The binder covers a patch where a strand, a loop and a helix lie together on the target, a DUF2442 domain-containing protein from an unclassified Devosia. It is an antibody Fv, and its VH and VL chains are each numbered sequentially.

Target: MSTTTKTGSRAIDVRFGTATLEVKLEDGRELIAPLTRYPRLRDGPPAARLNWRFTEGGTGLRWPDLDVDISVAELE

Starting design: VH: EVQLVQSGAEVKKPGASVKVSCKASGYTFTEYAISWVRQAPGQRLEWMGYIDLEDGETKYNEKFTGRVTITRDTSASTAYMELSSLRSEDTAVYYCARELYLGGNSRFRIFAYWGQGTLVTVSS VL: DIQMTQSPSSLSASVGDRVTITCRASQDISLYLNWYQQKPGKAPKLLLYYTDGLQSGVPSRFSGSGSGTDYTLTISSLQPEDFATYFCQQWDRLPATFGGGTKVEIK

Predicted starting complex, target first:
């Protein structure tokens, strides 16, 4: 079941823990990744981390100030 | 420019209800949440709850459980906060506030724009 | 609920002084901390958000820092218009909670 999830799962929120990127999905799941995977998010100014956008209807996330793009699929 | 204009001061007796309005202008009303925050004389600010103005979702501070109701009228670009079963300790200035929008929506309790405040006095 | 404790409760300083105000949360709030200024009879004004993000129109003499439970607002060179009460607010968890405030007086 989880292995058949397509790239259509949509993010609805993003939160930063102390050392984590946390992404809430429309289906109720929460995806958590260490910020060490994303050095530009980890090391960027805090306010630049908050300035993110949904892309592709929520299957992608973009931080324009940091030039970071993350797909929801890559966090699975 | 973003403006939040609140209804005028109210004097109420214990046990009554009060409904404060917050009329928004200068932005697309449904794109943001409105929070309600109060400040009793000489006391710290207290968050009461919010409403997401697109879908009407509300969250309330449990301190006010069963007594606070936050609603909207999108055609009037107006949010409302109703507090029932008033007590003397509910005497305060009540503010509406719009959140600063920086991308997504559910975790940004950053109160960038405030109404002028509405004094509610509860006395016998 | 997350308790926010500010210190000092009041202070007096001269124009040009560096002023530092602290805010402590009862648990880690992961940089989810704002600072507000409030003058008597007025609504609060947002100064800083997410620890160090400067709100539009706020002078650069205001800065924020901190992590975990301990956060600081700094005014690098106090001006006469900075006479006000300053308070912090966490937004890591609902309910959002506010500090008790620090009154800054210009001597």
């Amino acid at each position: 079941m989880s292995t058949t999830t397509k790239t259509g799962s949509r993010a609805i929120d993003v939160r930063f823990g102390t050392a984590t990127l946390e992404v809430k999905l429309e289906d109720g799941r929460e995806l958590i990744a260490p910020l060490t995977r994303y050095p530009r998010l980890r090391d960027g100014p805090p306010a630049a981390r908050l300035n993110w956008r949904f892309t592709e209807g929520g299957t992608g996330l973009r931080w324009p100030d940091l030039d970071v793009d993350i797909s929801v699929a890559e966090l699975e | 420019e973003v403006q939040l204009v609140q209804s005028g001061a109210e004097v109420k007796k214990p046990g009554a209800s009060v409904k404060v309005s917050c009329k928004a202008s200068g932005y697309t009303f449904t794109e943001y949440a409105i929070s309600w925050v109060r400040q009793a004389p000489g006391q710290r600010l207290e968050w009461m709850g919010y409403i997401d103005l697109e879908d009407g979702e509300t969250k309330y501070n449990e301190k006010f459980t069963g007594r606070v109701t936050i609603t909207r009228d999108t055609s009037a670009s107006t949010a409302y906060m109703e507090l029932s079963s008033l007590r003397s300790e509910d005497t305060a200035v009540y503010y509406c506030a719009r959140e600063l929008y920086l991308g997504g929506n559910s975790r940004f309790r950053i109160f960038a724009y405030w109404g002028q405040g509405t004094l509610v006095t509860v006395s016998s | 609920d997350i308790q926010m404790t500010q210190s000092p409760s009041s202070l007096s300083a001269s124009v040009g002084d560096r002023v530092t105000i602290t805010c402590r949360a009862s648990q880690d709030i992961s940089l989810y901390l704002n600072w507000y200024q409030q003058k008597p009879g007025k609504a609060p004004k947002l100064l800083l958000y997410y620890t160090d993000g400067l709100q539009s129109g706020v002078p650069s003499r205001f800065s924020g820092s901190g992590s975990g439970t301990d956060y600081t607002l700094t005014i690098s060179s106090l001006q006469p218009e900075d006479f006000a009460t300053y308070f912090c607010q966490q937004w890591d968890r609902l309910p959002a909670t506010f500090g008790g405030g620090t009154k800054v007086e210009i001597k």

The starting design meets Arg15 through Thr18 on one side of the patch, and the helical residues Pro46, Arg49 and Leu50 on the other. All structures and binding outcomes here are predictions from modeled interfaces, not measurements. Each variant is compared with its parent, the best design so far.

## Lysine at VL 32

What happens on changing VL tyrosine 32 to lysine in CDR-L1? The calculation strongly disfavors it and finds no reliable pose. The tyrosine lies against target Arg15 and Phe16 and hydrogen-bonds to the Phe16 backbone. Lysine probably cannot replace that ring, and would bring positive charge near Arg15.

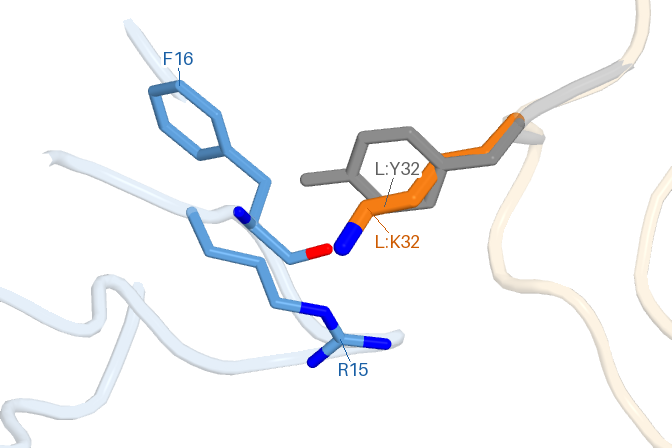
VL tyrosine 32 to lysine on the parent's pose, with the old side chain gray, the new one orange and target Arg15 and Phe16 blue. In every panel, a dashed line is a polar contact in that particular model; some don't hold up in repeat predictions, and the text doesn't count them.

## Serine at VL 52

How does VL aspartate 52 to serine fare in CDR-L2? It is predicted to be advantageous and is carried forward. Aspartate presses against target Pro46, which serine only grazes. Removing a charge beside a nonpolar ring may be what helps.

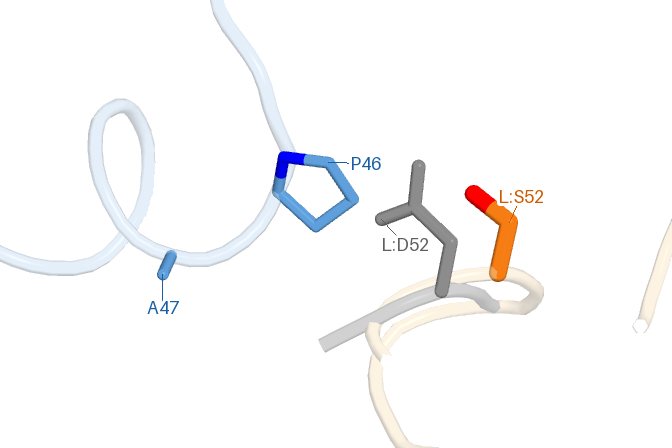
VL aspartate 52 to serine, near target Pro46 and Ala47.

## Leucine at VL 49

Can the framework take VL tyrosine 49 to leucine? The change is predicted to be very damaging, leaving the binding pose uncertain. Tyrosine rests on target Leu50, and leucine, though hydrophobic, presumably lacks the reach and flat face needed there.

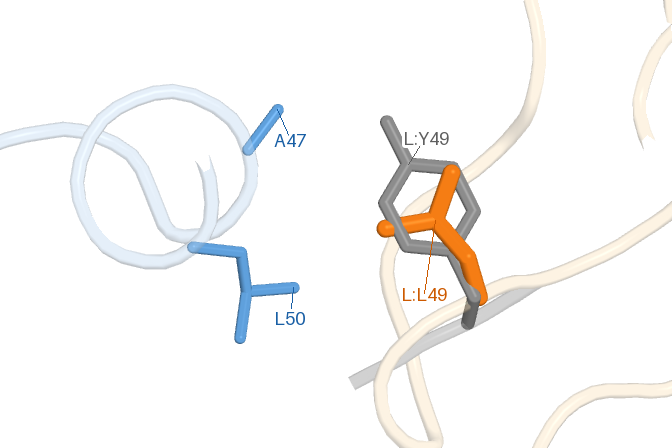
VL tyrosine 49 to leucine, near target Ala47 and Leu50.

## Arginine at VL 50

What about VL tyrosine 50 to arginine in CDR-L2? It is heavily disfavored, with no dependable pose. The tyrosine covers target Pro46, Arg49 and Leu50 and hydrogen-bonds to Arg49. Arginine would likely lose that fit and set like charges together.

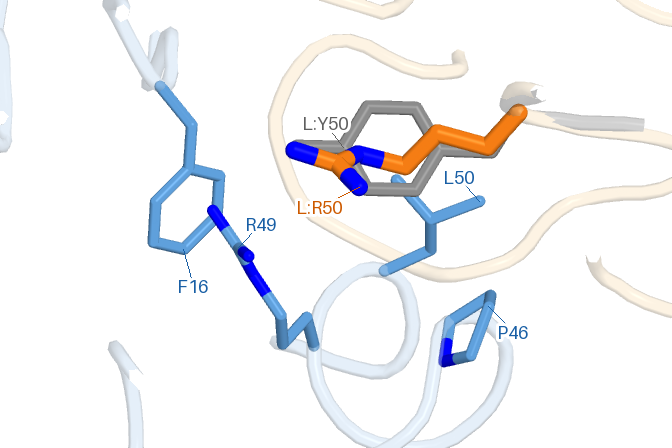
VL tyrosine 50 to arginine on the parent's pose, near target Phe16, Pro46, Arg49 and Leu50.

## VH 104 and 105

What follows from pairing VH glycine 104 to leucine with VH asparagine 105 to tyrosine in CDR-H3? The pair is predicted to be tolerated without gain, so the parent stays. Position 104 loses its faint touch on target Phe54, while 105 shifts from Trp52 to Phe54. One contact seems to be traded for another.

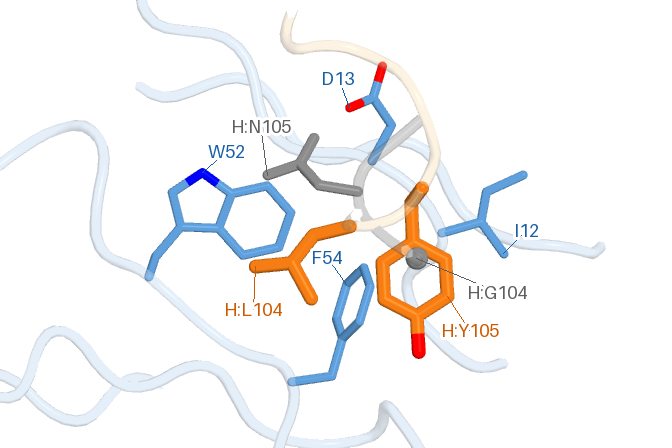
VH glycine 104 to leucine and asparagine 105 to tyrosine, near target Trp52 and Phe54.

## VH 108 and VL 96

How do VH phenylalanine 108 to threonine and VL alanine 96 to threonine fare together? The calculation favors the pair, and both are kept. Phenylalanine's contact with target Leu50 disappears, and neither threonine steadily touches the target. The contacts do not explain the gain, and neither change can be credited alone.

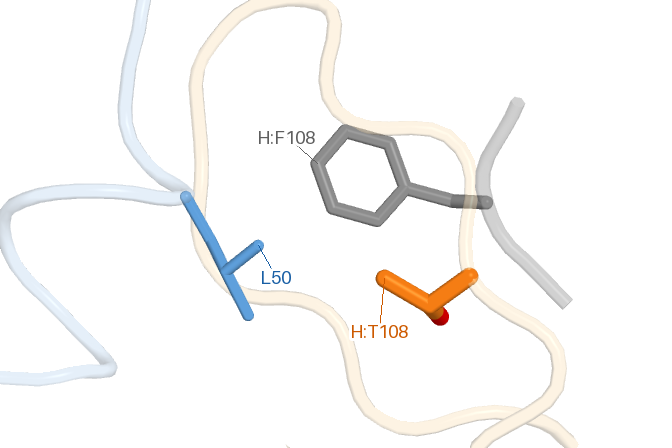
VH phenylalanine 108 to threonine, near target Leu50.

## Phenylalanine at VH 109

What comes of VH arginine 109 to phenylalanine in CDR-H3? It is predicted to be advantageous and joins the parent. Neither residue holds a target contact, so the effect is probably indirect. VH Asn105 now lies against target Arg53, and a hydrogen bond to target Arg15 passes from VL Ser30 to the VL Asp92 backbone.

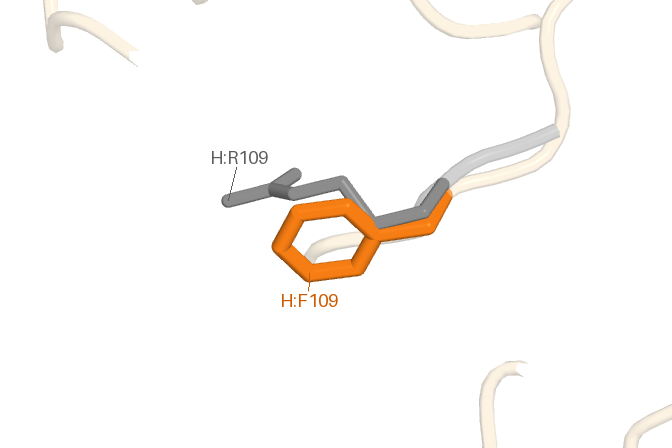
VH arginine 109 to phenylalanine, with no target residue close enough to draw.

## Leucine at VL 32

How does VL tyrosine 32 to leucine compare? It is strongly disfavored, and no clear pose emerges. Leucine has neither the ring that covers target Arg15 nor a hydroxyl for the Phe16 backbone. Since it is neutral, charge alone is unlikely to explain this position.

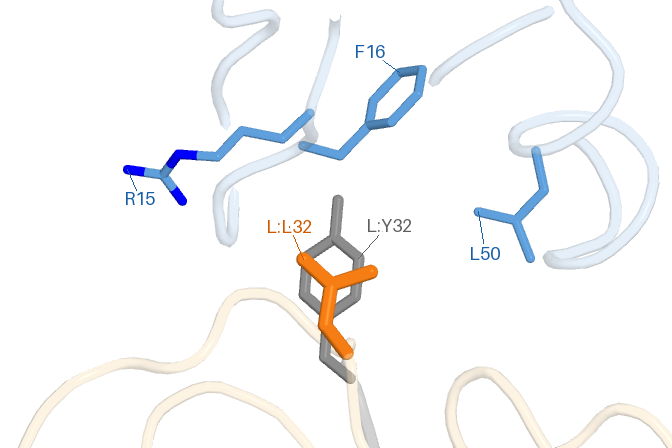
VL tyrosine 32 to leucine, near target Arg15, Phe16 and Leu50.

## Leucine at VH 105

What does VH asparagine 105 to leucine do? The calculation disfavors it. In this parent, asparagine lies along target Trp52, Arg53 and Phe54, hydrogen-bonding to the backbones of Trp52 and Phe54. Leucine still touches both aromatics but loses Arg53 and those bonds, and neighboring hydrogen bonds rearrange. The earlier tyrosine pair was tested when asparagine made fewer contacts, so it may have had less to lose.

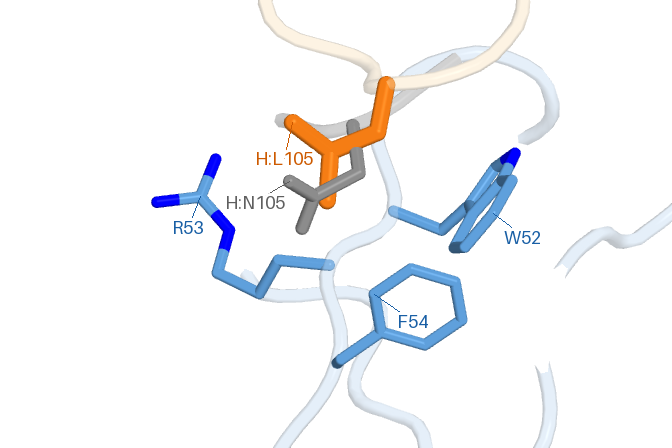
VH asparagine 105 to leucine, near target Trp52, Arg53 and Phe54.

## Glutamate at VL 92

Does VL aspartate 92 to glutamate matter in CDR-L3? It is predicted to be tolerated, with no benefit, and is not adopted. The backbone hydrogen bond to target Arg15 survives while the salt bridge goes, suggesting that this exact pairing is dispensable.

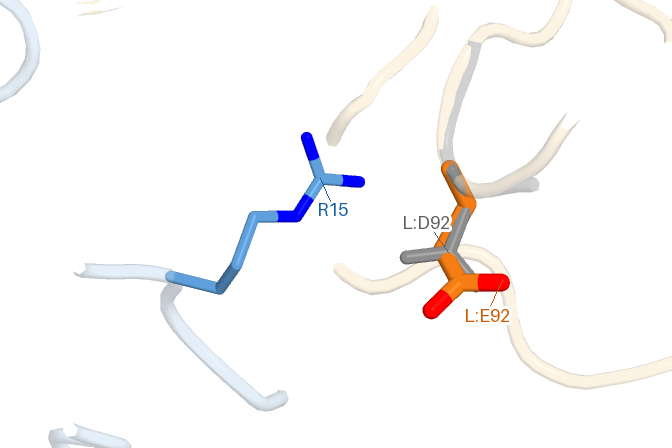
VL aspartate 92 to glutamate, near target Arg15.

## Tryptophan at VL 31

What is the effect of VL leucine 31 to tryptophan in CDR-L1? It is predicted to be damaging. Leucine just brushes target Arg49, whereas tryptophan settles against Thr18. The bulky ring may suit this polar loop poorly, though the contacts give no clear cause.

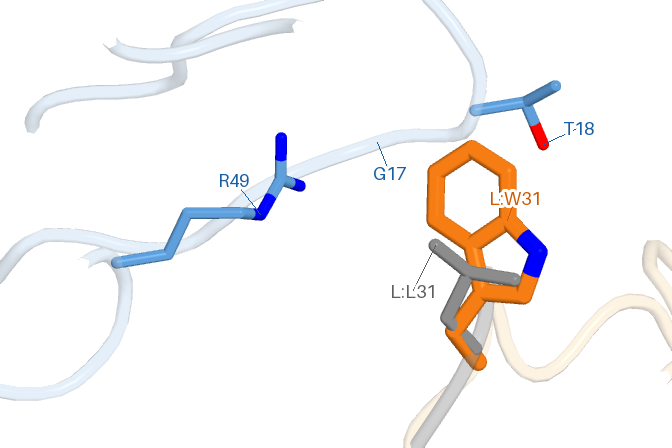
VL leucine 31 to tryptophan, near target Gly17, Thr18 and Arg49.

## Glutamine at VL 32

How is VL tyrosine 32 to glutamine received? The calculation disfavors it sharply and settles on no trustworthy pose. Glutamine can hydrogen-bond but has no ring to lay against target Arg15. With lysine and leucine, this suggests a need for aromatic packing combined with the bond to Phe16.

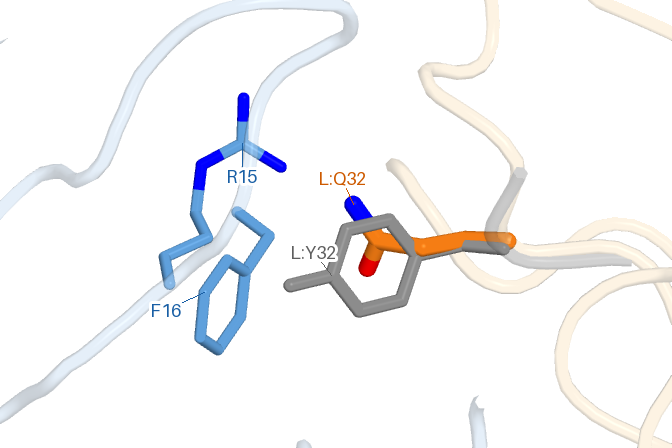
VL tyrosine 32 to glutamine, near target Arg15 and Phe16.

## Valine at VL 49

What results from VL tyrosine 49 to valine? The predicted damage is large. In this parent, tyrosine lightly touches target Pro46, Ala47 and Leu50, while valine grazes only Leu50. VH Gly104 and Asn105 also lose contacts with target Asn51 through Arg53. The ring may help seat the wider interface, which would fit the leucine result too.

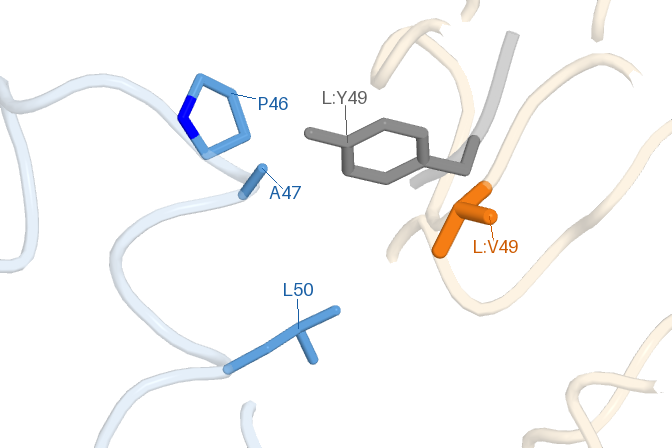
VL tyrosine 49 to valine, near target Pro46, Ala47 and Leu50.

## Serine at VH 110

Where does VH isoleucine 110 to serine lead in CDR-H3? It is favored by the calculation and is carried forward. A marginal touch on target Leu50 vanishes, as does the VL Asp92 backbone bond to target Arg15. These losses do not explain the gain, but a smaller residue may let the loop settle better.

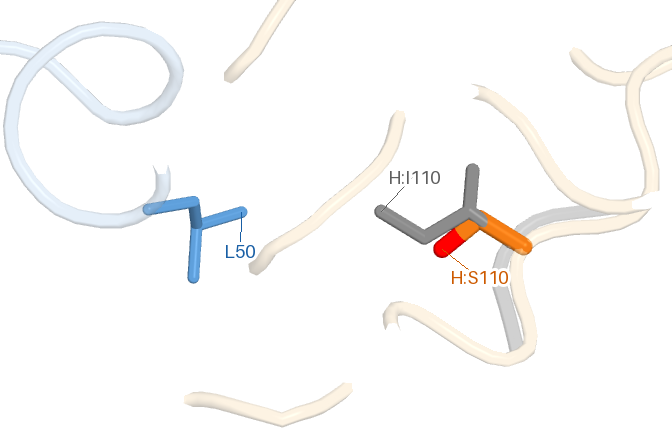
VH isoleucine 110 to serine, near target Leu50.

## Tyrosine at VH 103

What happens with VH glycine 103 to tyrosine in CDR-H3? It is predicted to be highly damaging. Glycine skims target Leu50 through Arg53. Tyrosine rests on Arg53, but VH Leu102, Gly104 and Asn105 lose their respective contacts with target Ala47, Asn51 and Arg53. The added bulk probably displaces the loop.

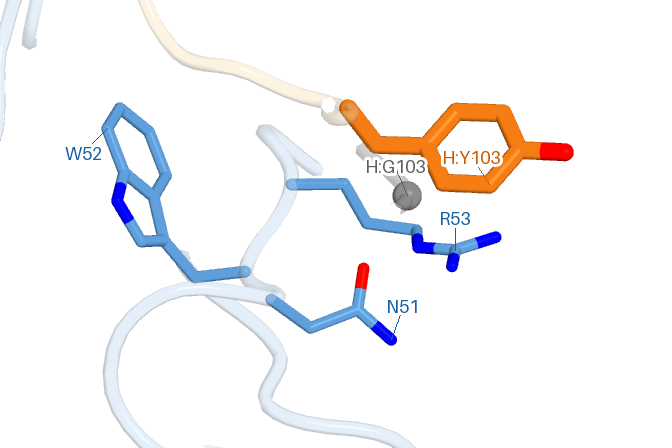
VH glycine 103 to tyrosine, near target Asn51, Trp52 and Arg53.

## Tyrosine at VH 102

And VH leucine 102 to tyrosine, next door? The calculation is strongly against it. Leucine fits against target Ala47 and Leu50, while tyrosine keeps only Leu50. The loop's backbone bonds to target Asn51 and Trp52 also go, suggesting that the ring is too large here.

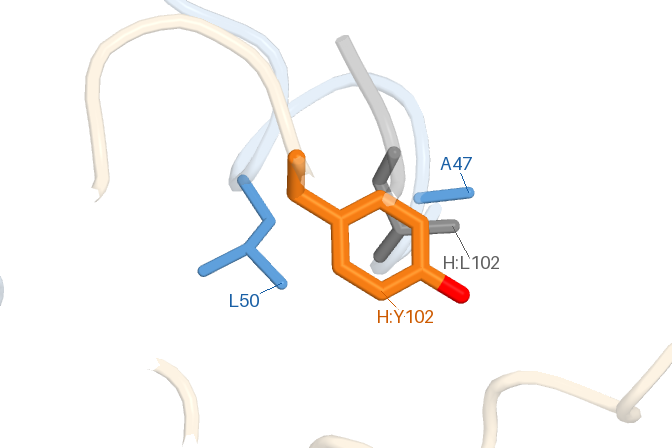
VH leucine 102 to tyrosine, near target Ala47 and Leu50.

## Glycine at VH 106

How does VH serine 106 to glycine perform in CDR-H3? It is disfavored by a wide margin. Serine hydrogen-bonds to the backbone of target Leu50 and touches Trp52. Glycine loses the bond, scarcely reaches Trp52 and may loosen the loop.

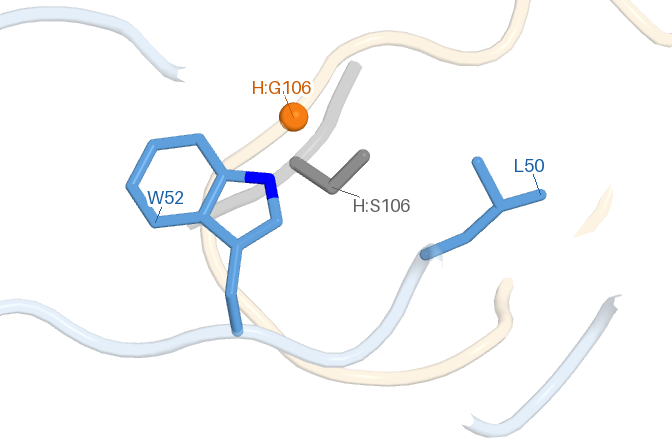
VH serine 106 to glycine, near target Leu50 and Trp52.

## Glutamate at VL 30

What does VL serine 30 to glutamate bring to CDR-L1? It is predicted to be severely damaging. Serine hydrogen-bonds to target Arg15 and touches Gly17. Glutamate keeps Gly17 but loses the bond and sits near target Glu22, where repulsion is likely. VL Asp28 also loses its bond to target Thr18.

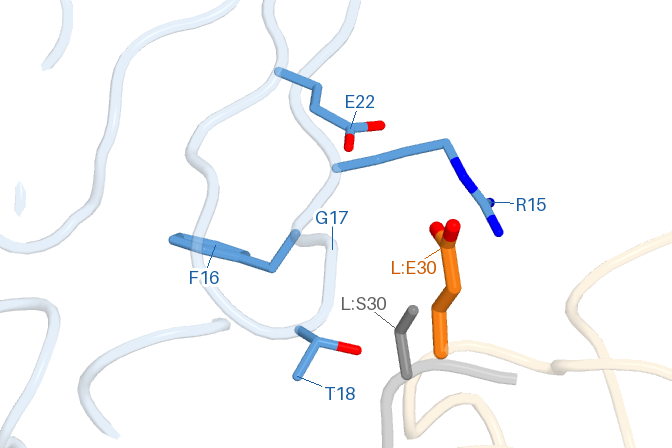
VL serine 30 to glutamate, near target Arg15, Gly17, Thr18 and Glu22.

The best design overall carries VL Ser52 and Thr96 with VH Thr108, Phe109 and Ser110. It is strongly favored over the start, with a confidently predicted interface.

Final design: VH: EVQLVQSGAEVKKPGASVKVSCKASGYTFTEYAISWVRQAPGQRLEWMGYIDLEDGETKYNEKFTGRVTITRDTSASTAYMELSSLRSEDTAVYYCARELYLGGNSRTFSFAYWGQGTLVTVSS VL: DIQMTQSPSSLSASVGDRVTITCRASQDISLYLNWYQQKPGKAPKLLLYYTSGLQSGVPSRFSGSGSGTDYTLTISSLQPEDFATYFCQQWDRLPTTFGGGTKVEIK

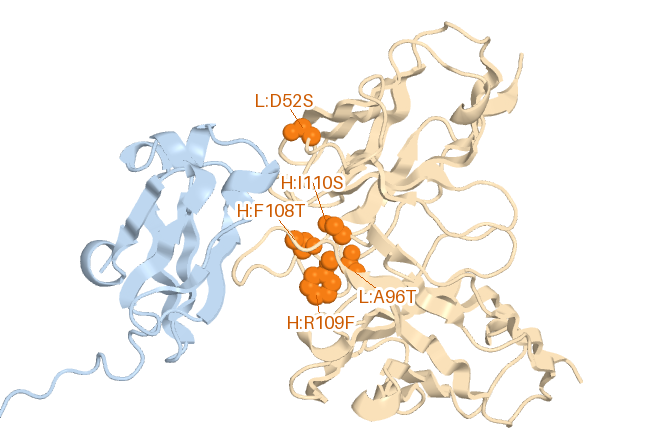
The final complex, with the target pale blue, the binder pale orange and side chains changed from the start as orange spheres.

For this target, the predictions favor tyrosine at VL 32 against Arg15 and Phe16, and at VL 49 and 50 over the helix bearing Pro46 and Leu50. In CDR-H3 they favor a compact hydrophobic VH Leu102, then Gly103 and the small polar Asn105 and Ser106, which let the loop hydrogen-bond along the target backbone from Leu50 to Phe54. VL 30 suits serine, while VL 92 accepts either acid. VL Asp28 and Trp91 contact target Thr18 and Leu50 but remain untested.

The calculations advise against replacing those tyrosines, adding large rings at VH 102, VH 103 or VL 31, and placing negative charge near target Glu22. The predicted gains come from the margins: a small neutral residue beside target Pro46, and changes that make no steady target contact themselves.